# A helical minibinder against thermostable hemolysin

A proline set within a helix marked this site on thermostable hemolysin, with leucines, alanines and arginines nearby and a short strand alongside.

Target sequence: MLMARLPHESETAAPPTVLTSHGVDDPRRGEVEHFIRDVFARHYGAEVRHFAPTLVTLRDGGEIIAAAGYRSAAESPLFLERYLSSPVERLLASDDGIAPRRDGIVEVGHLAAGRAGAGRRLIALMGPHLAARDFTWVVGTLTSELRHLFLRLGVTPLALGTADPLALGEDGAQWGSYYEHRPVVLAGHLRQALRRLARELRQAGGDAR

Starting binder: LAEVLAEMFKSGFMTQETAFQIMQNSPKLFKEFLKELKKKGVDLDSPDVKKMKKKFKKLYPDFKED

This is the structural model for those sequences.
Amino acid sequence: MLMARLPHESETAAPPTVLTSHGVDDPRRGEVEHFIRDVFARHYGAEVRHFAPTLVTLRDGGEIIAAAGYRSAAESPLFLERYLSSPVERLLASDDGIAPRRDGIVEVGHLAAGRAGAGRRLIALMGPHLAARDFTWVVGTLTSELRHLFLRLGVTPLALGTADPLALGEDGAQWGSYYEHRPVVLAGHLRQALRRLARELRQAGGDAR
Amino acid sequence: LAEVLAEMFKSGFMTQETAFQIMQNSPKLFKEFLKELKKKGVDLDSPDVKKMKKKFKKLYPDFKED
């Protein structure tokens, strides 16, 4: 799994990259699915058979350099809920028992990058993208490599459980070596992530790097 | 949210096309974004900002910057 960095990773201004969204009926969706499938097959020997209803890409000159998918918890059970003992919102309930609404919870998955730094850039853009769509909680199944990245960004995720391949039954085998990377189901509050991102951007802008 | 988007746009991390894609469903967010850009000293008549305003006016004919 490729990792992303915040915008001060390079001494040059970022190349003009474009975030695009692709629903299930988008004529360009097959291109995105192909990219994700190729990355997962190459990296894990995994076969991705099912995709989230919304795929997002980061493109440079039309070339996909990173992609991810997301699914609102309001529309259907989340894929990662197969690993959990309770619906995701119950695990996110505050100390006073108030659970967030499912329409504020989004699952992010299928993170794939074909270029160094592209995954981190996509993650940074996905925060504002999802916040603009009124999501407040981001949940995902993160490998140990991705968990280290999020901790370095100052996001303190809540661990909701381990991603046990046995929870998938026969479908677990199609993921190849993915589970050797010890994925964990994590949740992050989007406002906290955005505050950290804003702080990093002000610091990087001040350095002019 | 608007402050983060303004920082990302000002720093060159995000193109006007990406900023529009993120904000396109919320004229309120775009207004707040423009206010944040002005606070940060960005010229609201620059070509990229004009392009975004034009796209928003097309989607929302009653749009006002405030």
């Amino acid at each position: 799994m490729l990792m992303a960095r915040l915008p001060h990773e390079s001494e040059t201004a970022a190349p003009p990259t474009v975030l695009t969204s692709h629903g299930v009926d988008d004529p360009r969706r097959g291109e995105v699915e192909h990219f994700i499938r190729d990355v997962f097959a190459r990296h894990y020997g995994a076969e991705v058979r099912h995709f989230a209803p919304t795929l997002v890409t980061l493109r440079d000159g039309g070339e996909i350099i990173a992609a991810a998918g997301y699914r609102s918890a309001a529309e259907s059970p989340l894929f990662l809920e197969r690993y959990l003992s309770s619906p995701v919102e119950r695990l996110l309930a505050s100390d006073d028992g108030i659970a967030p609404r499912r329409d504020g919870i989004v699952e992010v998955g299928h993170l794939a990058a074909g270029r160094a730094g592209a995954g981190r850039r996509l993650i940074a853009l996905m925060g504002p993208h999802l916040a603009a769509r009124d999501f407040t909680w981001v949940v995902g199944t993160l490998t140990s490599e991705l968990r280290h990245l999020f901790l370095r960004l100052g996001v303190t995720p809540l661990a909701l459980g381990t991603a046990d391949p046995l929870a998938l039954g026969e479908d677990g085998a199609q993921w190849g070596s993915y589970y050797e990377h010890r994925p964990v189901v994590l949740a992050g509050h989007l406002r906290q992530a955005l505050r950290r991102l804003a702080r990093e951007l002000r610091q990087a802008g001040g350095d002019a790097r | 949210l608007a402050e983060v988007l303004a920082e990302m746009f000002k720093s060159g991390f995000m193109t006007q096309e990406t900023a529009f894609q993120i904000m396109q469903n919320s004229p309120k967010l775009f207004k707040e974004f423009l206010k944040e850009l002005k606070k940060k000293g960005v010229d609201l008549d620059s070509p990229d900002v004009k392009k975004m305003k034009k796209k928003f006016k097309k989607l929302y004919p009653d749009f006002k910057e405030d």

All structures and binding effects described here, however plausible, were computed rather than measured.

That proline, target Pro128, met binder Leu1, Leu5, Met8 and Ile22 in the starting model. The binder's first helix also lay against the target's helical stretch from Leu194 to Arg202, while its second helix followed the target strand around Val18 and Leu19. Each step mutated the working design, meaning the best binder up to that point.

## The binder's connecting loop and the surface around Pro128

Step 1 combined V4L, F13R and E17V. Binder Val4 had touched target Leu194 and Ala198, and Glu17 had touched Val18. Phe13, in the loop after the first helix, had rested on target Pro7, Arg121, Ala124 and Leu125, its backbone hydrogen-bonded to Arg121. Predicted binding versus the working design was about equivalent, and the mutations were not kept. Leu4 and Val17 retained their partners, whereas Arg13 touched only target Leu201, and binder Glu7 and Met8 lost contacts. The phenylalanine's packing appeared dispensable, unless the other mutations compensated.

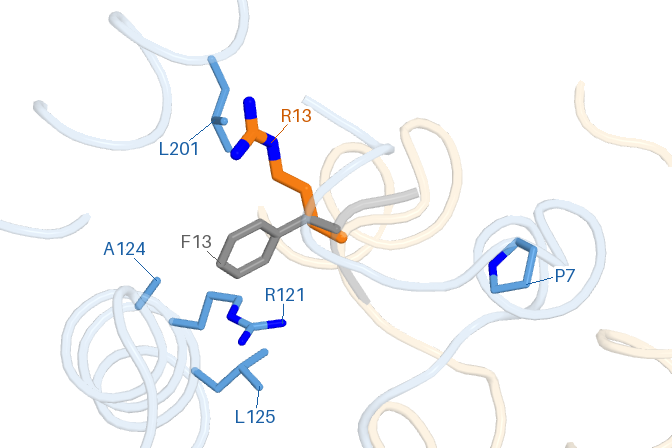
F13R near target Pro7, Arg121, Ala124, Leu125 and Leu201, with the old side chain gray, the new one orange and target residues blue. Dashes in these pictures mark polar contacts in a single prediction; the description keeps to bonds found in a majority of the models.

Step 2 made I22L in the second helix. Ile22 had sat against target Leu19, Pro128 and His129, its backbone hydrogen-bonded to Arg133. Benchmarked against the working design, the variant ranked far lower for predicted binding. It could not be placed reliably on the target. Since leucine matches isoleucine in size and is similarly hydrophobic, the position probably depended on where the side chain branched.

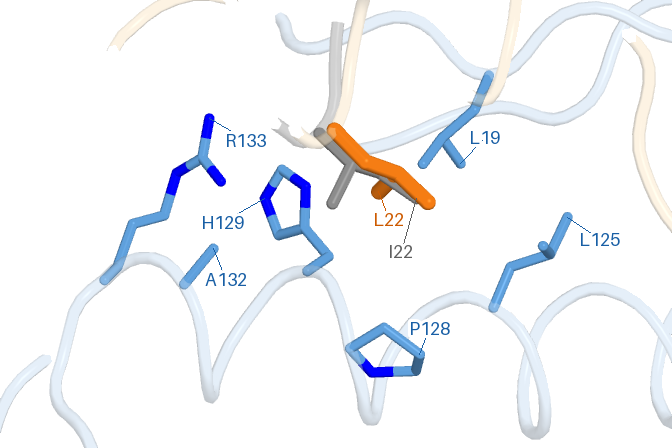
I22L among target Leu19, Pro128, His129 and Arg133.

Step 3 brought together F13L, E17N and L29P. Phe13 had covered the patch around target Ala124, Glu17 had met Val18, and Leu29, in the third helix, had touched Ala132. When introduced into this binder, the mutations severely impaired predicted binding. No dependable pose emerged. Proline may have disturbed the third helix, although its effect was not isolated.

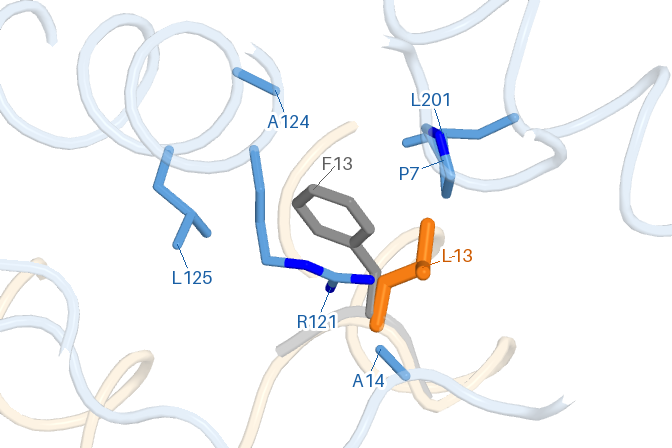
F13L, with the variant laid onto the earlier design's pose, near target Pro7, Arg121, Ala124 and Leu125.

Step 4 tested L1Y, F13L and T18W. Leu1 had touched target Pro128, Ala131 and Ala132, Phe13 had occupied its usual patch, and Thr18 had hydrogen-bonded to the backbone of target Thr17 and Leu19. The binder bearing these mutations was predicted to engage the target far less tightly than the working design did. Its placement was uncertain. One plausible cause was tryptophan, which removed a hydroxyl and added bulk close to the strand.

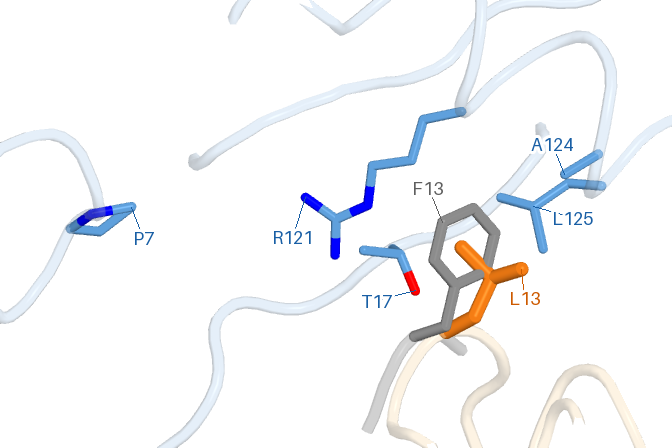
F13L beside target Pro7, Thr17, Arg121, Ala124 and Leu125.

Step 5 paired M8R with S11T in the first helix. Met8 had lain against target Pro128, Leu197 and Leu201, while Ser11 had only grazed Leu201. Against the working design, computed binding was much weaker. There was no trustworthy pose to inspect, but a charge among nonpolar residues seemed a likelier cause than the modest change to threonine.

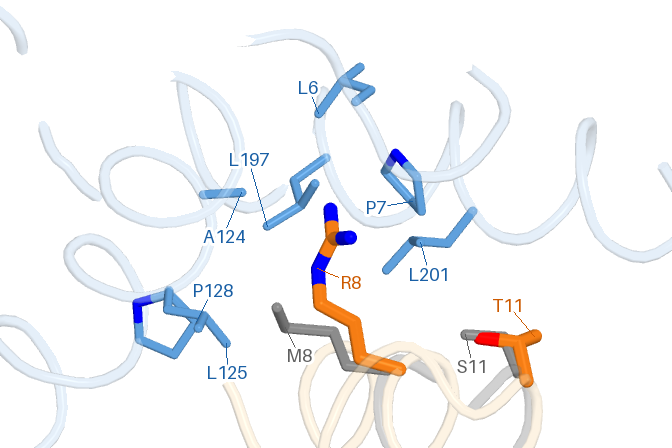
M8R and S11T, superimposed on the earlier design's pose, near target Pro128, Leu197 and Leu201.

Step 6 combined E7Q and I22G. Glu7 had leaned on target Arg202, and Ile22 had filled the space by Leu19, Pro128 and His129. Compared with the working design, this variant ranked far lower for predicted binding. Its contacts could not be assigned with confidence. Glycine removes side-chain packing and destabilizes helices, so position 22 was the main suspect, in line with step 2.

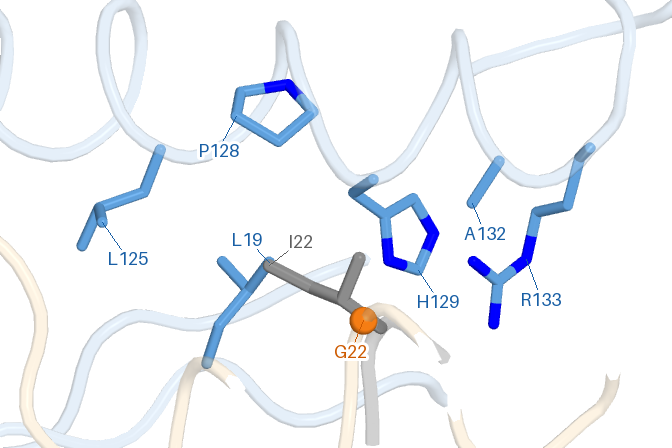
I22G among target Leu19, Pro128, His129 and Arg133.

## The second helix's exposed side and the first helix's contact face

Step 7 made Q24M at a second-helix position with no lasting target contact. Introducing it had essentially no effect on predicted binding, and Gln24 stayed. Methionine likewise found no steady partner, so its hydrophobic surface presumably went unused.

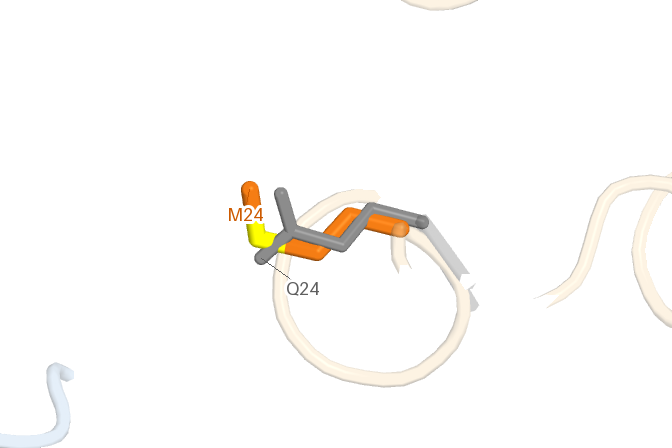
Q24M, with no target residue close enough to be drawn.

Step 8 paired L1Q with M8E. Both original residues had touched target Pro128, with Leu1 also reaching Ala131 and Ala132, and Met8 reaching Leu197 and Leu201. The resulting binder was expected to hold the target far less tightly than the working design. No convincing bound arrangement was found. As in step 5, a charge at position 8 may have been costly, though again a second mutation accompanied it.

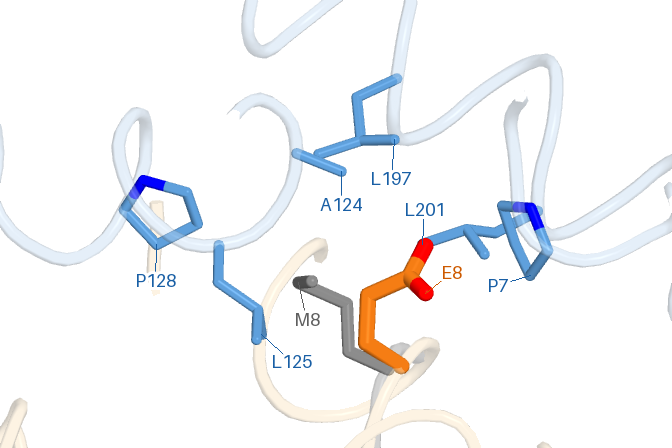
M8E, overlaid on the earlier design's pose, near target Pro128, Leu197 and Leu201.

Step 9 introduced E7L and T15S. Glu7 had contacted target Arg202, and the loop residue Thr15 had rested on Pro16. Predicted binding versus the working design was stronger, and both mutations were carried forward. Leu7 packed against target Leu201, and Ser15 hydrogen-bonded to the backbone of Thr17. Either the nonpolar pairing or the new bond could have explained the gain, which came even though binder Met8 lost its packing against Pro128, Leu197 and Leu201.

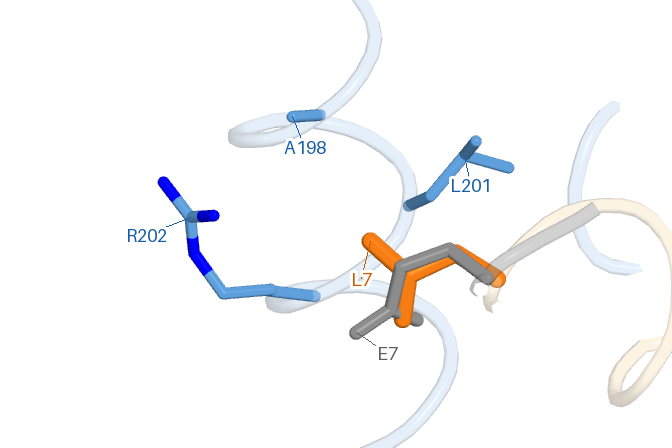
E7L beside target Ala198, Leu201 and Arg202.

## The target strand and the flanking contacts

Step 10 made Q21E in the second helix, where the backbone of Gln21 had hydrogen-bonded to target Arg133. Benchmarked against the working design, the variant ranked higher for predicted binding and took its place. Glu21 kept that bond and also hydrogen-bonded to the backbone and side chain of target Ser21. A carboxylate can accept bonds from both a backbone NH and a hydroxyl, which probably suited it to this part of the strand.

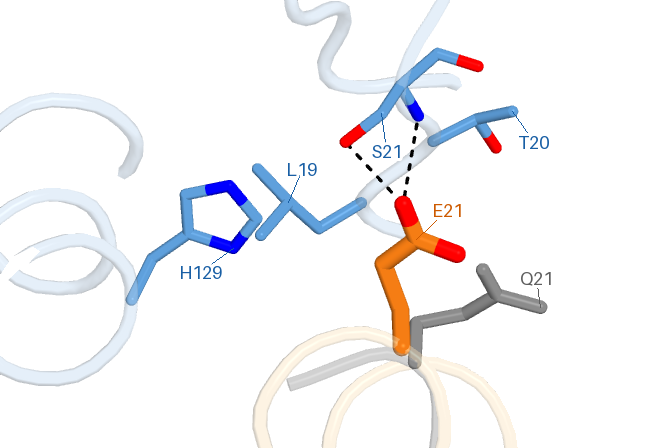
Q21E near target Leu19, Thr20, Ser21 and His129.

Step 11 combined L7E, T18S and E21Q. In the working design, Leu7 had touched target Leu201 and Arg202, and Glu21 had bonded to Ser21 and Arg133. Thr18 had packed against target Leu19 and Leu125 while bonding to the Leu19 backbone. Together the mutations greatly impaired modelled binding. Glu7 lost Leu201, Gln21 lost Ser21, and Ser18 kept its hydrogen bond but not its packing. The result fitted steps 9 and 10 and suggested, without isolating it, a role for threonine's methyl group.

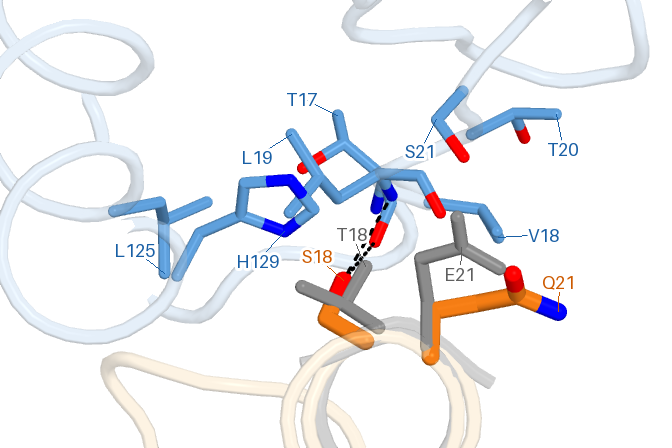
E21Q and T18S along target Thr17 to Ser21, with Leu125 and His129.

Step 12 tested E3M, E17D and L29A. Glu3 had formed a salt bridge with target Arg202, Glu17 had lain on Val18, and Leu29 had met Ala132. The binder bearing all three was predicted to engage the target much less tightly than the working design. Met3 only brushed Arg202, Asp17 scarcely reached Val18, and Ala29 had no stable contact. The lost charge pair and the shortened side chains may each have contributed.

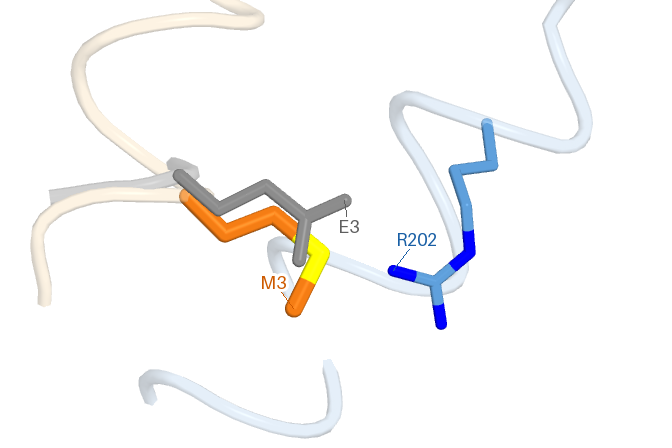
E3M beside target Arg202.

## The binder's loop and amino terminus

Step 13 made F13Y. Phe13 had packed against target Arg121, Ala124 and Leu125, with its backbone bonded to Arg121. Relative to the working design, predicted binding was about equivalent, so phenylalanine remained. Tyrosine made the same contacts, while binder Met14 lost its contact with Leu125. The added hydroxyl apparently found nothing useful to do.

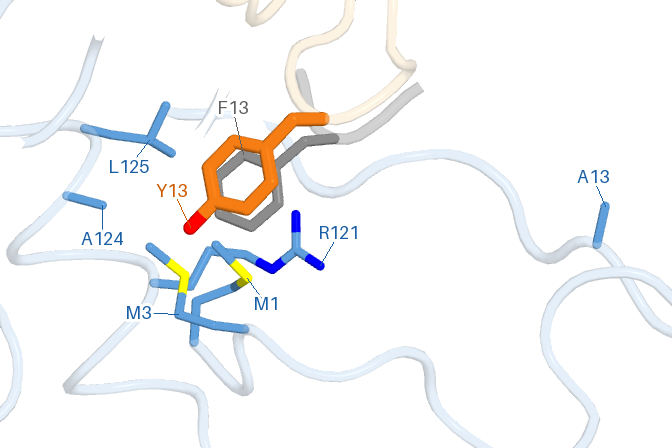
F13Y near target Arg121, Ala124 and Leu125.

Step 14 combined L1V, S11K and F13Q. Leu1 had touched target Pro128, Ala131 and Ala132, Ser11 had lacked a steady partner, and Phe13 had covered Arg121, Ala124 and Leu125. Set against the working design, the variant ranked higher for predicted binding, and all three mutations were kept. Val1 retained only Ala131, and Gln13 just skimmed Leu125 and Leu201. Lys11 packed against target Leu201 and hydrogen-bonded to its backbone, as a long nonpolar stem with an amine tip can. That made lysine the likeliest contributor, though it was never tested alone.

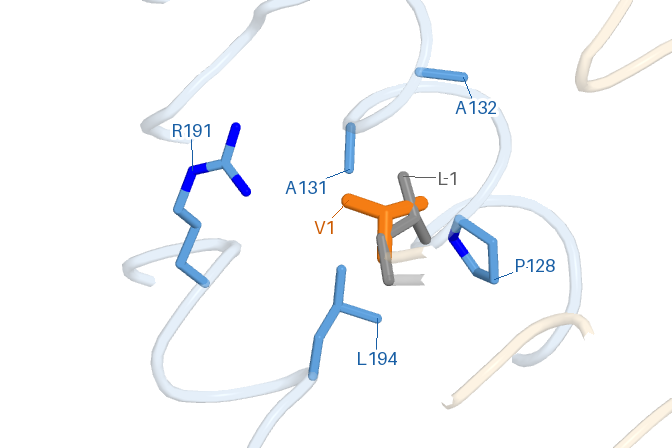
L1V near target Pro128, Ala131, Ala132 and Leu194.

## The helix faces near target Arg133 and Arg202

Step 15 introduced E3Y, E21D and I22L. Glu3 had paired with target Arg202, Glu21 had lain along Leu19 and Thr20 while bonding to Ser21, and Ile22 had touched Leu19 and His129. In this binder, the mutations sharply impaired predicted binding. The pose was unresolved. I22L had been damaging alone in step 2 and might have sufficed here, so little could be concluded about the others.

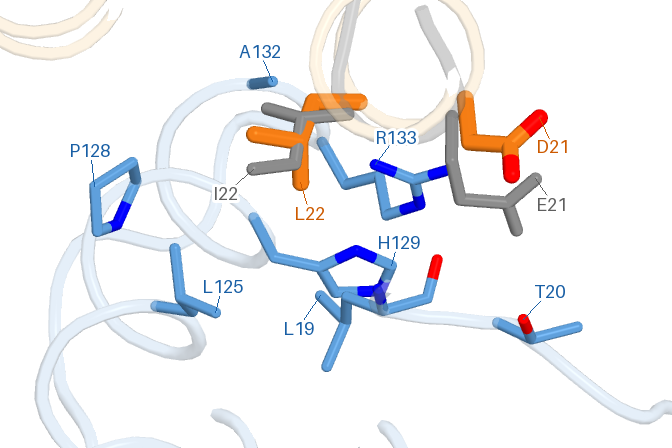
I22L and E21D among target Leu19, Thr20, Pro128, His129 and Arg133.

Step 16 made Q24K, where glutamine still had no persistent target contact. The binder bearing it was predicted to engage the target about as tightly as the working design, and it was not adopted. Lys24 made only glancing contact with target Arg133. Binder Val1 gained contact with Leu194, and Met8 with Leu125 and Leu201, but these additions brought no clear benefit.

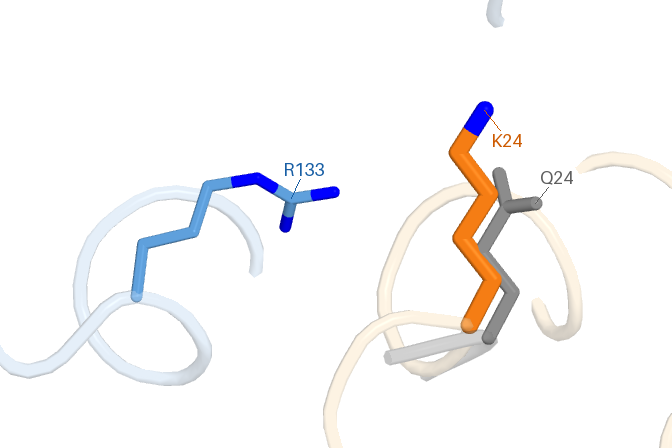
Q24K beside target Arg133.

Step 17 paired L7Y with E21D. Leu7 had nestled against target Ala198, Leu201 and Arg202, and Glu21 had reached across Leu19 and Thr20 to Ser21. Benchmarked against the working design, the variant ranked far lower for predicted binding. No reliable complex was obtained. Aspartate may have been too short to reach Ser21, or tyrosine too bulky for the leucine's place.

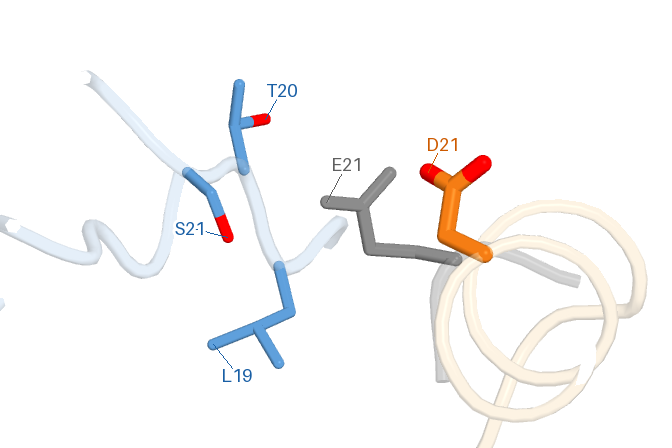
E21D near target Leu19, Thr20 and Ser21.

## The whole interface

The best design overall came from step 14 and carried L1V, E7L, S11K, F13Q, T15S and Q21E. It ranked far above the start for predicted binding, and its interface was modelled with confidence.

Final binder: VAEVLALMFKKGQMSQETAFEIMQNSPKLFKEFLKELKKKGVDLDSPDVKKMKKKFKKLYPDFKED

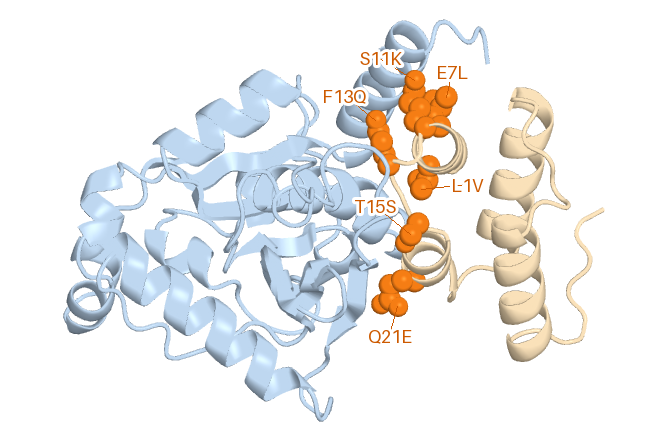
The final complex, with the target pale blue, the binder pale orange and side chains that differ from the start as orange spheres.

Along the target strand, the predictions favored glutamate at binder position 21 to bond with target Ser21, and isoleucine at 22 against Leu19 and His129. Single mutations supported both choices. Combined mutations also pointed to threonine at 18, which offered a hydroxyl to the strand backbone along with nonpolar packing.

Against the target's helices, the favored arrangement had valine at binder position 4 and leucines at 5, 7 and 29, with Lys11 reaching the backbone of target Leu201 and Glu3 pairing with Arg202. None of these was tested in isolation. Position 13 did not appear to need an aromatic ring, and position 24 tolerated both replacements tried.

The predictions argued most directly against reshaping binder Ile22, even to leucine. With less certainty, they disfavored charge at position 8, bulky aromatics at 7 or 18, shortened side chains at 17, 18, 21 or 29, loss of the acid at 3, and proline in the third helix.